# Antibody Fv design against an AlpA family regulator

The target was an AlpA family transcriptional regulator from Betaproteobacteria.

Target sequence: MFSNKSETIPEALKNFDQLPDTANVRQPVVQALYACSPASVWRGVNAGRIPKPRKLSPRTTCWNVGELRAALIAAGNQGA

Starting Fv, numbered sequentially along each chain: VH: QVQLQESGPGLVKPSQTLSLTCSFSGFLLKLYEMAIGWIRQPSGKGLEWLAYIDQGGEPYYNPSLKSRLTISKDTSKNQVSLKITSVTAADTAVYFCARAVLRVFNYWGQGTLVTVSS VL: DIQMTQSTSSLSASVGDRVTITCRASQRINNKVAWYQQKPGKAVKLLIYYADNLMSGVPSRFSGSGSGTDYTLTISSLQQEDFATYFCQQAYVLPVTFGQGTKLEIK

Modelled complex:
Amino acid sequence: MFSNKSETIPEALKNFDQLPDTANVRQPVVQALYACSPASVWRGVNAGRIPKPRKLSPRTTCWNVGELRAALIAAGNQGA
Amino acid sequence: QVQLQESGPGLVKPSQTLSLTCSFSGFLLKLYEMAIGWIRQPSGKGLEWLAYIDQGGEPYYNPSLKSRLTISKDTSKNQVSLKITSVTAADTAVYFCARAVLRVFNYWGQGTLVTVSS
Amino acid sequence: DIQMTQSTSSLSASVGDRVTITCRASQRINNKVAWYQQKPGKAVKLLIYYADNLMSGVPSRFSGSGSGTDYTLTISSLQQEDFATYFCQQAYVLPVTFGQGTKLEIK
Repeated sequence: MFSNKSETIPEALKNFDQLPDTANVRQPVVQALYACSPASVWRGVNAGRIPKPRKLSPRTTCWNVGELRAALIAAGNQGA
Repeated sequence: QVQLQESGPGLVKPSQTLSLTCSFSGFLLKLYEMAIGWIRQPSGKGLEWLAYIDQGGEPYYNPSLKSRLTISKDTSKNQVSLKITSVTAADTAVYFCARAVLRVFNYWGQGTLVTVSS
Repeated sequence: DIQMTQSTSSLSASVGDRVTITCRASQRINNKVAWYQQKPGKAVKLLIYYADNLMSGVPSRFSGSGSGTDYTLTISSLQQEDFATYFCQQAYVLPVTFGQGTKLEIK
């Protein structure tokens, strides 16, 4: 389940807390959650700090909300 | 490593204001839903959440104590402060600073004892 | 406010025992429960978040389970260092609330 289509970043973040763990979100939400650039999302994925995305369709890359929550809580050192 | 350290007065007289400071290191306070907050524990009793302040500077307070609490942050010093006004013996407790993400406290300080006594 | 109840305040056990500590929420909390270990003079330690996720560095003998309103923390083979007080906490809504704690004592 996608949480939004054209929400502003602040609105998407407010909605994130209300999403079920089974929902999916797109990259702009991930950038907002980690307060980082698009390139930094992919560096985080490659380094294992950010969960790997999944393909909902060939052109639709998304992240599972439950996995993002677990990764955020498990995060130790964030750019000291 | 993520570290949090409480600093407080040890002893406070009734009716005065209790001031606590949390100094933190090993992370930046920037993730969404990340906050620094305070939990207390009276001797031999359970844990009570007091307040936390998120990365954007928004404070959140336990409604049962809200009128007496003020939380603030100084991002340049990596510090979060809590004030509790009009203290009584009921405010005697160990005060913990903790980092929250999505309302889960994943790192805690060692705690500092504050005694309210004449 | 959501109340968290740990019905057992004190539990005696021996090294090697399997121990289960329970926690009940006053309403459904969508598995948003955390478990903490407290030892005198030490920082409180997060063990389990969201009912069953083990924090990095926590021994695998610790596990969590449950759903709805009923949650458990299990220690599969108790070690000497596990004697401590254990708290559950709901992370579903503010104000976050803690159970009263269960003190695990050596028999």

All structures and binding effects here were predicted by a model, and none was measured experimentally.

## Heavy-chain CDR-H2

The first step combined heavy-chain Gly56Asn and Gly57Asp, replacing glycines that made no steady target contact. The pair was predicted to be helpful, and the variant became the incumbent. Neither new residue engaged the target consistently, so contacts did not explain the gain.

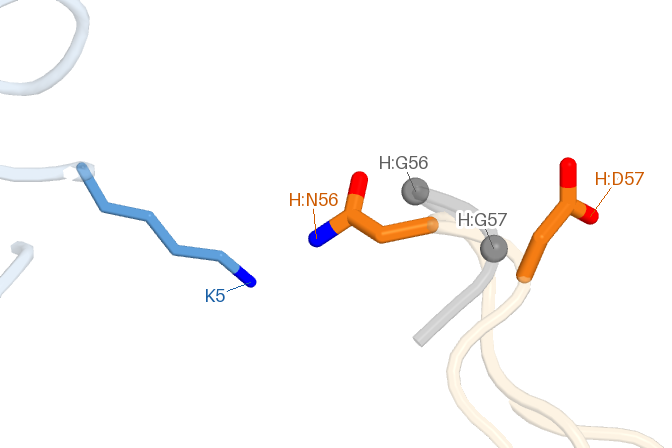
Heavy-chain Gly56Asn and Gly57Asp near target Lys5, with old side chains gray, new ones orange and target residues blue. Here and below, any dashes link polar atoms that lie close in one sampled model; the discussion ignores those that don't recur across predictions.

Heavy-chain Pro59Glu changed another residue without a steady partner. It was predicted to be harmless but no improvement, and the incumbent stayed. The glutamate also remained out of contact, probably explaining the indifference.

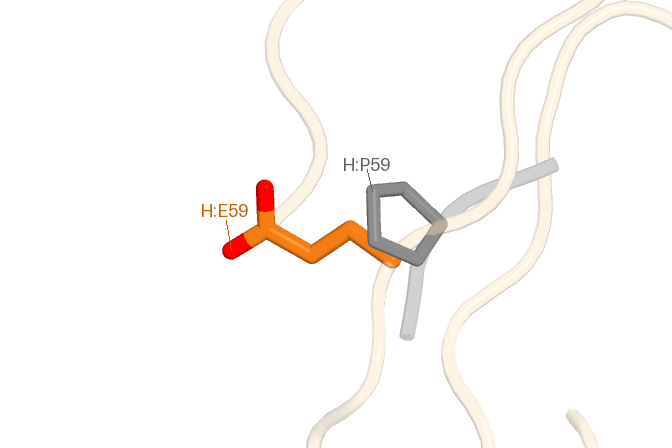
Heavy-chain Pro59Glu, with no target residue close enough to draw.

## The loops around target residues 69 to 73, and CDR-H2

In CDR-H3, heavy-chain Leu102Glu replaced a leucine resting against target Arg69, Leu72 and Ile73. The mutation was predicted to be harmful and was dropped. Glutamate still reached Arg69 and Ile73, but lost Leu72 and formed no salt bridge. A charge probably suited this largely nonpolar patch poorly, despite the nearby arginine.

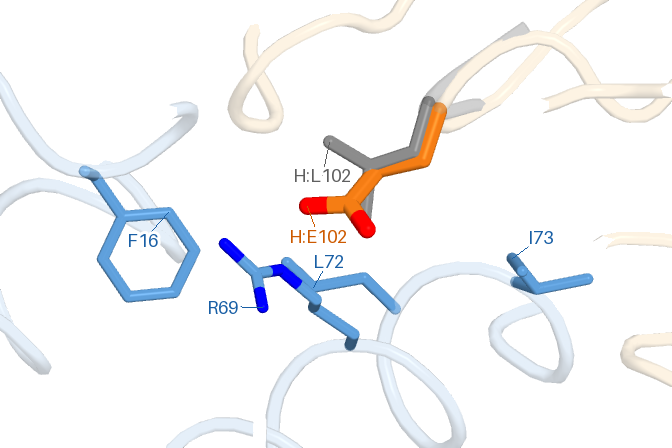
Heavy-chain Leu102Glu with target Phe16, Arg69, Leu72 and Ile73.

Light-chain Asn53Tyr enlarged a CDR-L2 residue that had no steady contact. Predicted to be helpful, it entered the incumbent. The tyrosine lay against target Ala70, as light-chain Tyr50 now did too, and heavy-chain Tyr32 gained a hydrogen bond to the target Asp17 backbone. The ring plausibly covered helix surface beyond the reach of asparagine.

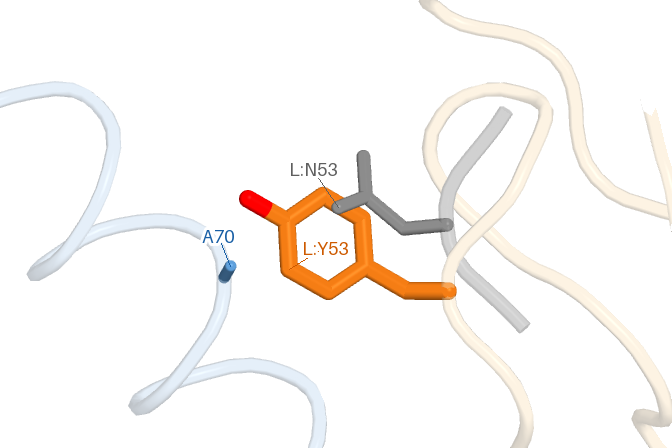
Light-chain Asn53Tyr with target Ala70.

Heavy-chain Val101Thr altered a CDR-H3 residue nestled against target Leu72 and Ile73. This step was predicted to be harmless, leaving the incumbent unchanged. Threonine kept both contacts, probably because it shares valine's size and branched shape.

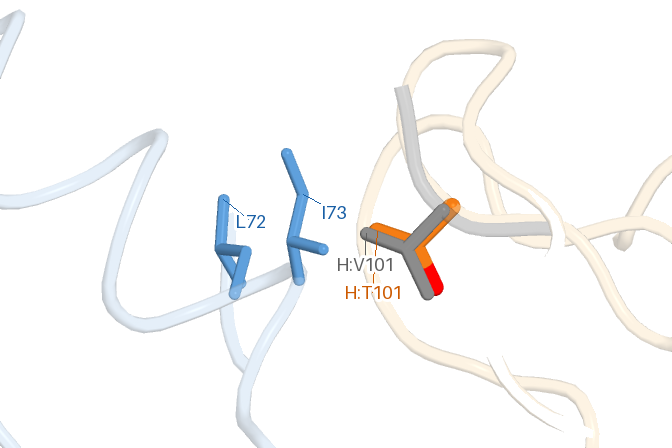
Heavy-chain Val101Thr with target Leu72 and Ile73.

Heavy-chain Val101His put a ring in place of the same valine. The prediction was harmful, and valine stayed. Histidine retained the contacts and added a hydrogen bond to the target Leu72 backbone. Fitting a larger polar group here may have cost more than that bond returned.

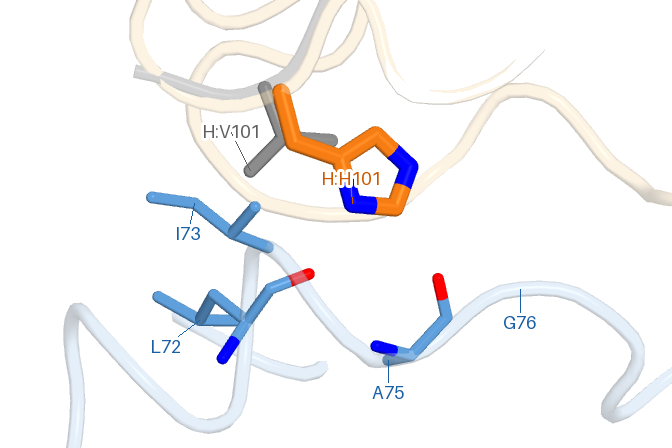
Heavy-chain Val101His with target Leu72, Ile73, Ala75 and Gly76.

Back in CDR-H2, heavy-chain Gln55Asp and Asn56Asp replaced residues lacking steady contacts. Together they were predicted to be very harmful and were discarded. The variant could not be placed reliably on the target, leaving the cause uncertain. A run of aspartates from heavy-chain position 54 to 57 might have distorted the loop through repulsion.

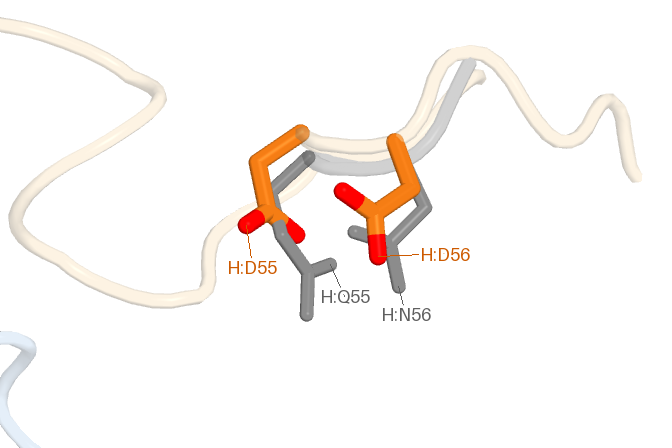
Heavy-chain Gln55Asp and Asn56Asp laid onto the earlier design's pose, with no target residue close enough to draw.

## Heavy-chain CDR-H1 and CDR-H3

The next step paired heavy-chain Glu33Gly with Val101Thr. The glutamate had sat near the like charge of target Asp17, and the valine against target Leu72 and Ile73. The combination was predicted to be helpful, and both mutations were carried forward. Glycine made no steady contact, while threonine preserved valine's. Light-chain Asn30 gained a hydrogen bond to target Asp21, and heavy-chain Leu102 lost touch with target Ile73. Since Val101Thr alone had made little difference, the gain probably came from Glu33Gly relieving repulsion.

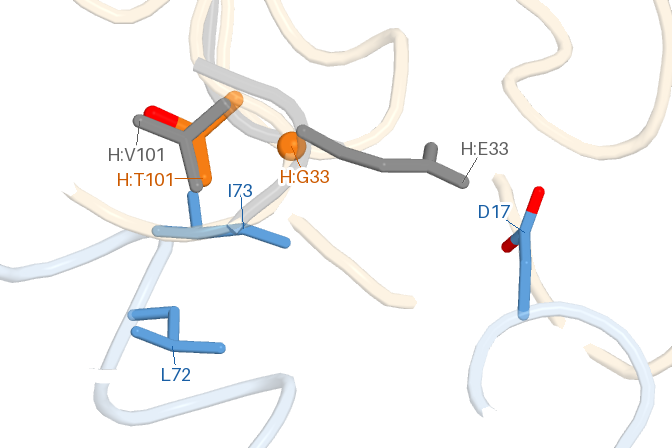
Heavy-chain Glu33Gly and Val101Thr with target Asp17, Leu72 and Ile73.

Heavy-chain Lys30Ser shortened a residue that only grazed target Tyr34, Ala35 and Gln78. It was predicted to be harmless, without displacing the incumbent. Serine formed a hydrogen bond to Gln78, apparently worth little on this target loop.

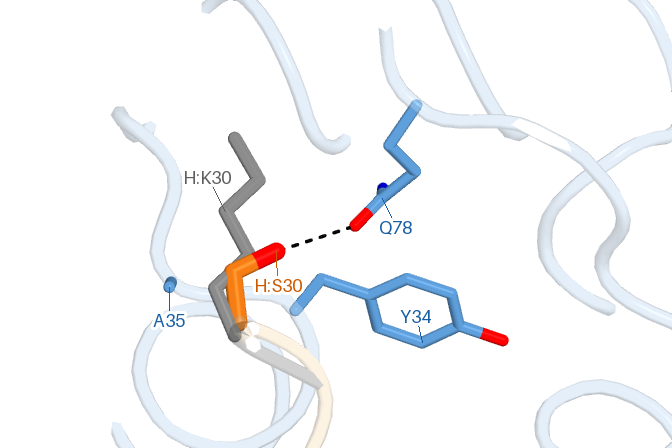
Heavy-chain Lys30Ser with target Tyr34, Ala35 and Gln78.

Heavy-chain Tyr32Arg replaced a tyrosine that lay against target Leu13, Phe16 and Leu33 and hydrogen-bonded to the Asp17 backbone. The swap was predicted to be harmful and was rejected. Arginine kept Leu13 and Leu33, including a bond between backbones at Leu33, but lost Phe16 and the Asp17 bond. This hydrophobic cluster seemed to prefer an aromatic ring to a flexible, charged chain.

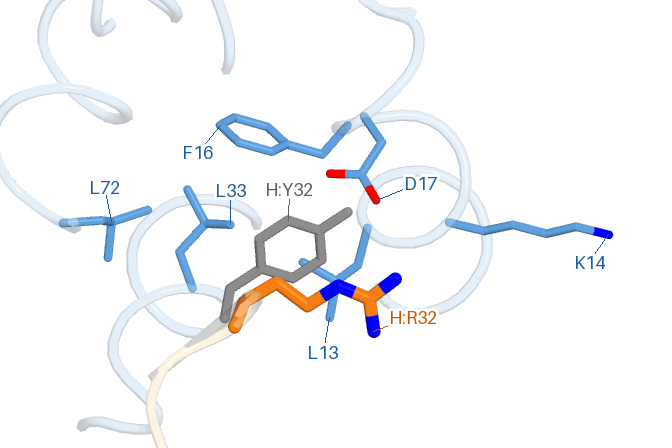
Heavy-chain Tyr32Arg with target Leu13, Phe16, Asp17 and Leu33.

Heavy-chain Thr101Met and Asn106Leu came together. The threonine had touched target Leu72 and Ile73, and the asparagine had hydrogen-bonded to the Ile73 backbone. Predicted to be harmful, the pair was set aside. Methionine extended its reach to target Gly76, while leucine met Ile73, Gly76 and Asn77 without that bond. The binder shifted, and heavy-chain Arg99 lost its bond to the target Ala75 backbone. Added packing apparently failed to replace the polar anchors, though neither mutation could be blamed alone.

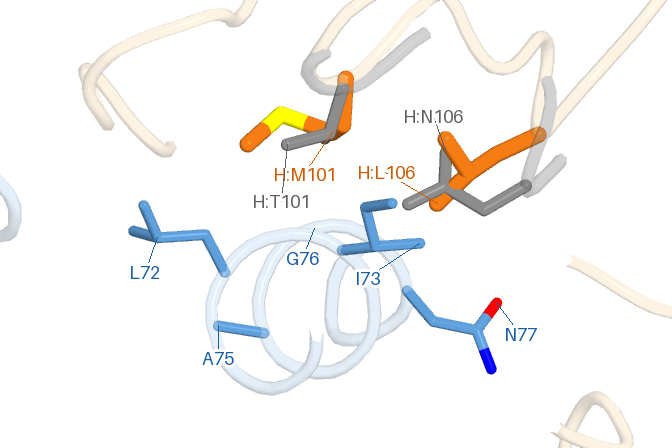
Heavy-chain Thr101Met and Asn106Leu with target Leu72, Ile73, Ala75, Gly76 and Asn77.

## Light-chain contacts and the heavy-chain loops

Heavy-chain Leu28Ser accompanied light-chain Tyr53Arg. The leucine had brushed target Gln78, and the tyrosine had covered target Ala70. This step was predicted to be harmful, so the incumbent stood. Serine reached target Ala80 and arginine still met Ala70, so the contacts offered no clear explanation.

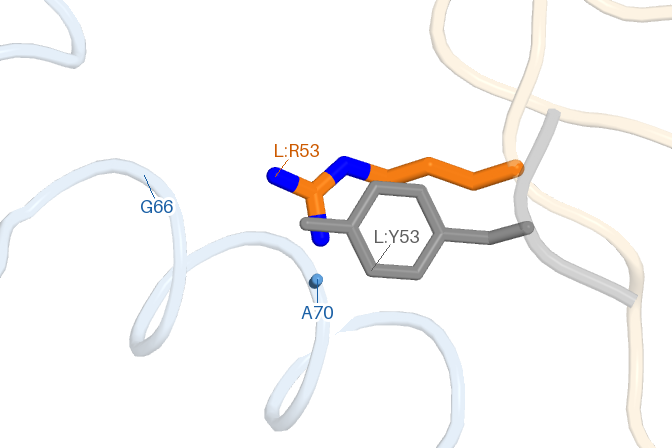
Light-chain Tyr53Arg with target Gly66 and Ala70.

Heavy-chain Phe27Tyr and light-chain Tyr53Phe added a hydroxyl to a ring skimming target Gly76, Asn77 and Gln78, and removed one from the ring on target Ala70. The pair was predicted to be harmful and was not kept. The new tyrosine only grazed target Ala80, while the phenylalanine stayed on Ala70. The binder moved, and heavy-chain Arg99 lost its bond to target Ala75. That shift may have mattered, but could have come from either mutation.

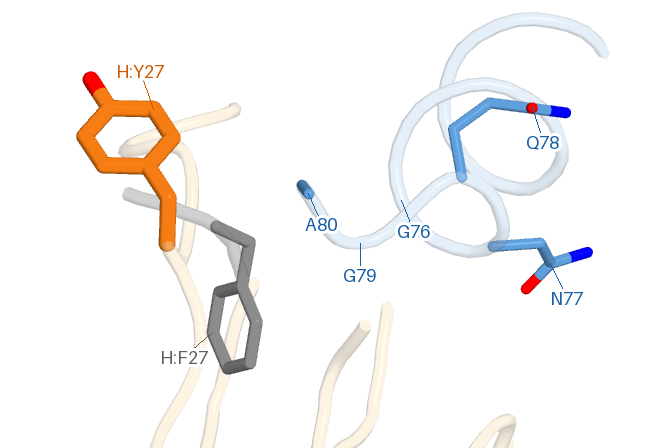
Heavy-chain Phe27Tyr with target Gly76 through Ala80.

Heavy-chain Leu102Lys and light-chain Asn30Ser replaced a leucine on target Arg69 and an asparagine bonded to target Asp21. They were predicted to be very harmful, and both were dropped. Lysine left Arg69 for a salt bridge with target Asp17, heavy-chain Arg103 lost its own bridge there, and serine had no steady partner. Competition for Asp17 and loss of the Asp21 bond could both have contributed.

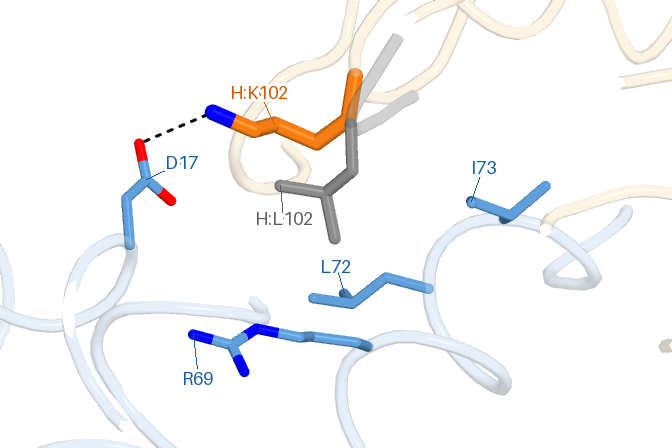
Heavy-chain Leu102Lys with target Asp17, Arg69, Leu72 and Ile73.

Heavy-chain Asn106Glu, at the bond to the target Ile73 backbone, was combined with light-chain Tyr53Phe, over target Ala70. The predicted effect was harmful, and the incumbent remained. Phenylalanine kept Ala70, but glutamate only skimmed target Ile73 and Gly76, and heavy-chain Arg99 again lost target Ala75. Unlike an amide, a carboxylate cannot donate a hydrogen bond, a plausible cause that this pairing did not isolate.

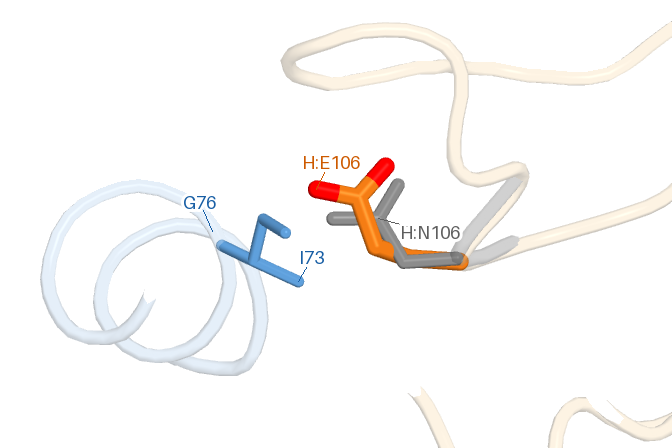
Heavy-chain Asn106Glu with target Ile73 and Gly76, the old binder laid onto the new pose.

Light-chain Tyr50Ala removed a ring spanning target Arg69, Ala70 and Ile73. The truncation was predicted to be harmful, so tyrosine was retained. Alanine made no steady contact, and hydrogen bonds elsewhere to target Asp17 and Asp21 disappeared. The ring probably both covered the helix and steadied the wider interface.

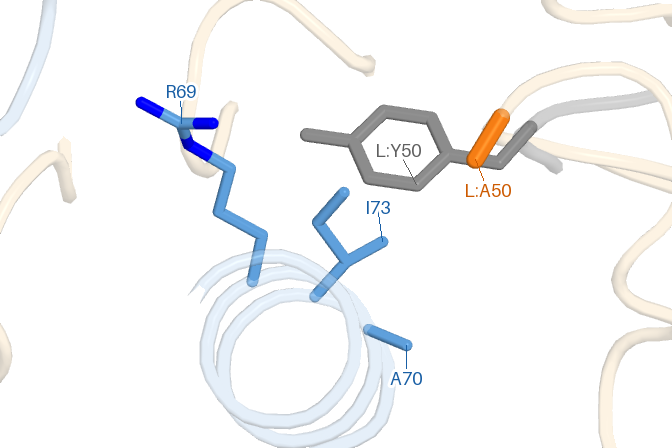
Light-chain Tyr50Ala with target Arg69, Ala70 and Ile73.

Heavy-chain Gly26Ser and Arg103Lys changed a glycine lightly touching target Asn77 and the arginine salt-bridged to target Asp17. Together they were predicted to be harmful and were not adopted. Neither replacement held a steady contact, and the binder shifted. Positive charge alone seemed insufficient to keep the bridge, although the serine's share in the outcome remained unknown.

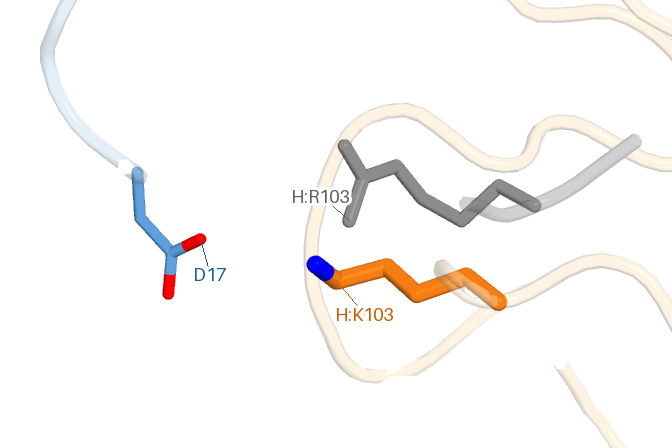
Heavy-chain Arg103Lys with target Asp17.

## The whole interface

The best design carried heavy-chain Glu33Gly, Gly56Asn, Gly57Asp and Val101Thr with light-chain Asn53Tyr. Together these were predicted to be very helpful relative to the start, and the interface was modelled with confidence.

Final Fv: VH: QVQLQESGPGLVKPSQTLSLTCSFSGFLLKLYGMAIGWIRQPSGKGLEWLAYIDQNDEPYYNPSLKSRLTISKDTSKNQVSLKITSVTAADTAVYFCARATLRVFNYWGQGTLVTVSS VL: DIQMTQSTSSLSASVGDRVTITCRASQRINNKVAWYQQKPGKAVKLLIYYADYLMSGVPSRFSGSGSGTDYTLTISSLQQEDFATYFCQQAYVLPVTFGQGTKLEIK

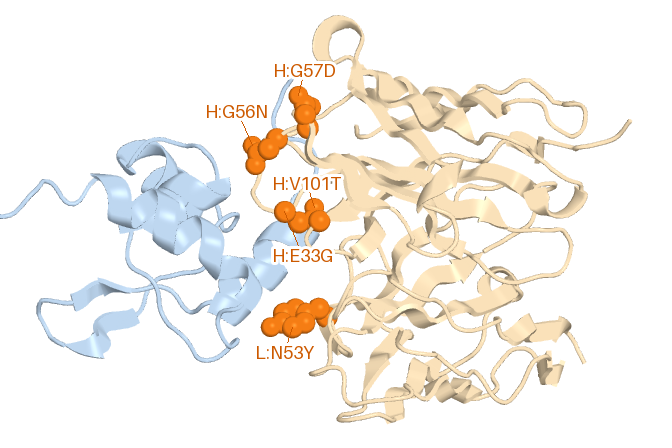
The final complex, with the target pale blue, the binder pale orange and side chains differing from the start as orange spheres.

The predictions favored aromatic cover on the target's helices: heavy-chain Tyr32 against target Leu13, Phe16 and Leu33, and light-chain Tyr49, Tyr50 and Tyr53 around target Ala70. Beside target Arg69, Leu72 and Ile73, they favored a compact valine or threonine at heavy-chain 101 and a nonpolar leucine at 102. The preferred polar anchors were heavy-chain Arg103 for target Asp17, light-chain Asn30 and Lys32 for target Asp21, and heavy-chain Arg99 and Asn106 for the target backbone from Ile73 to Gly76. Heavy-chain Asn56 and Asp57 were favored as a pair, for reasons the contacts did not reveal.

The predictions argued against an acid at heavy-chain 33, bulk at 101, charge at 102 and further aspartates at 55 and 56, as well as losing the rings at heavy-chain 32 or light-chain 50. Several of these warnings rested partly or wholly on paired mutations and were correspondingly less certain.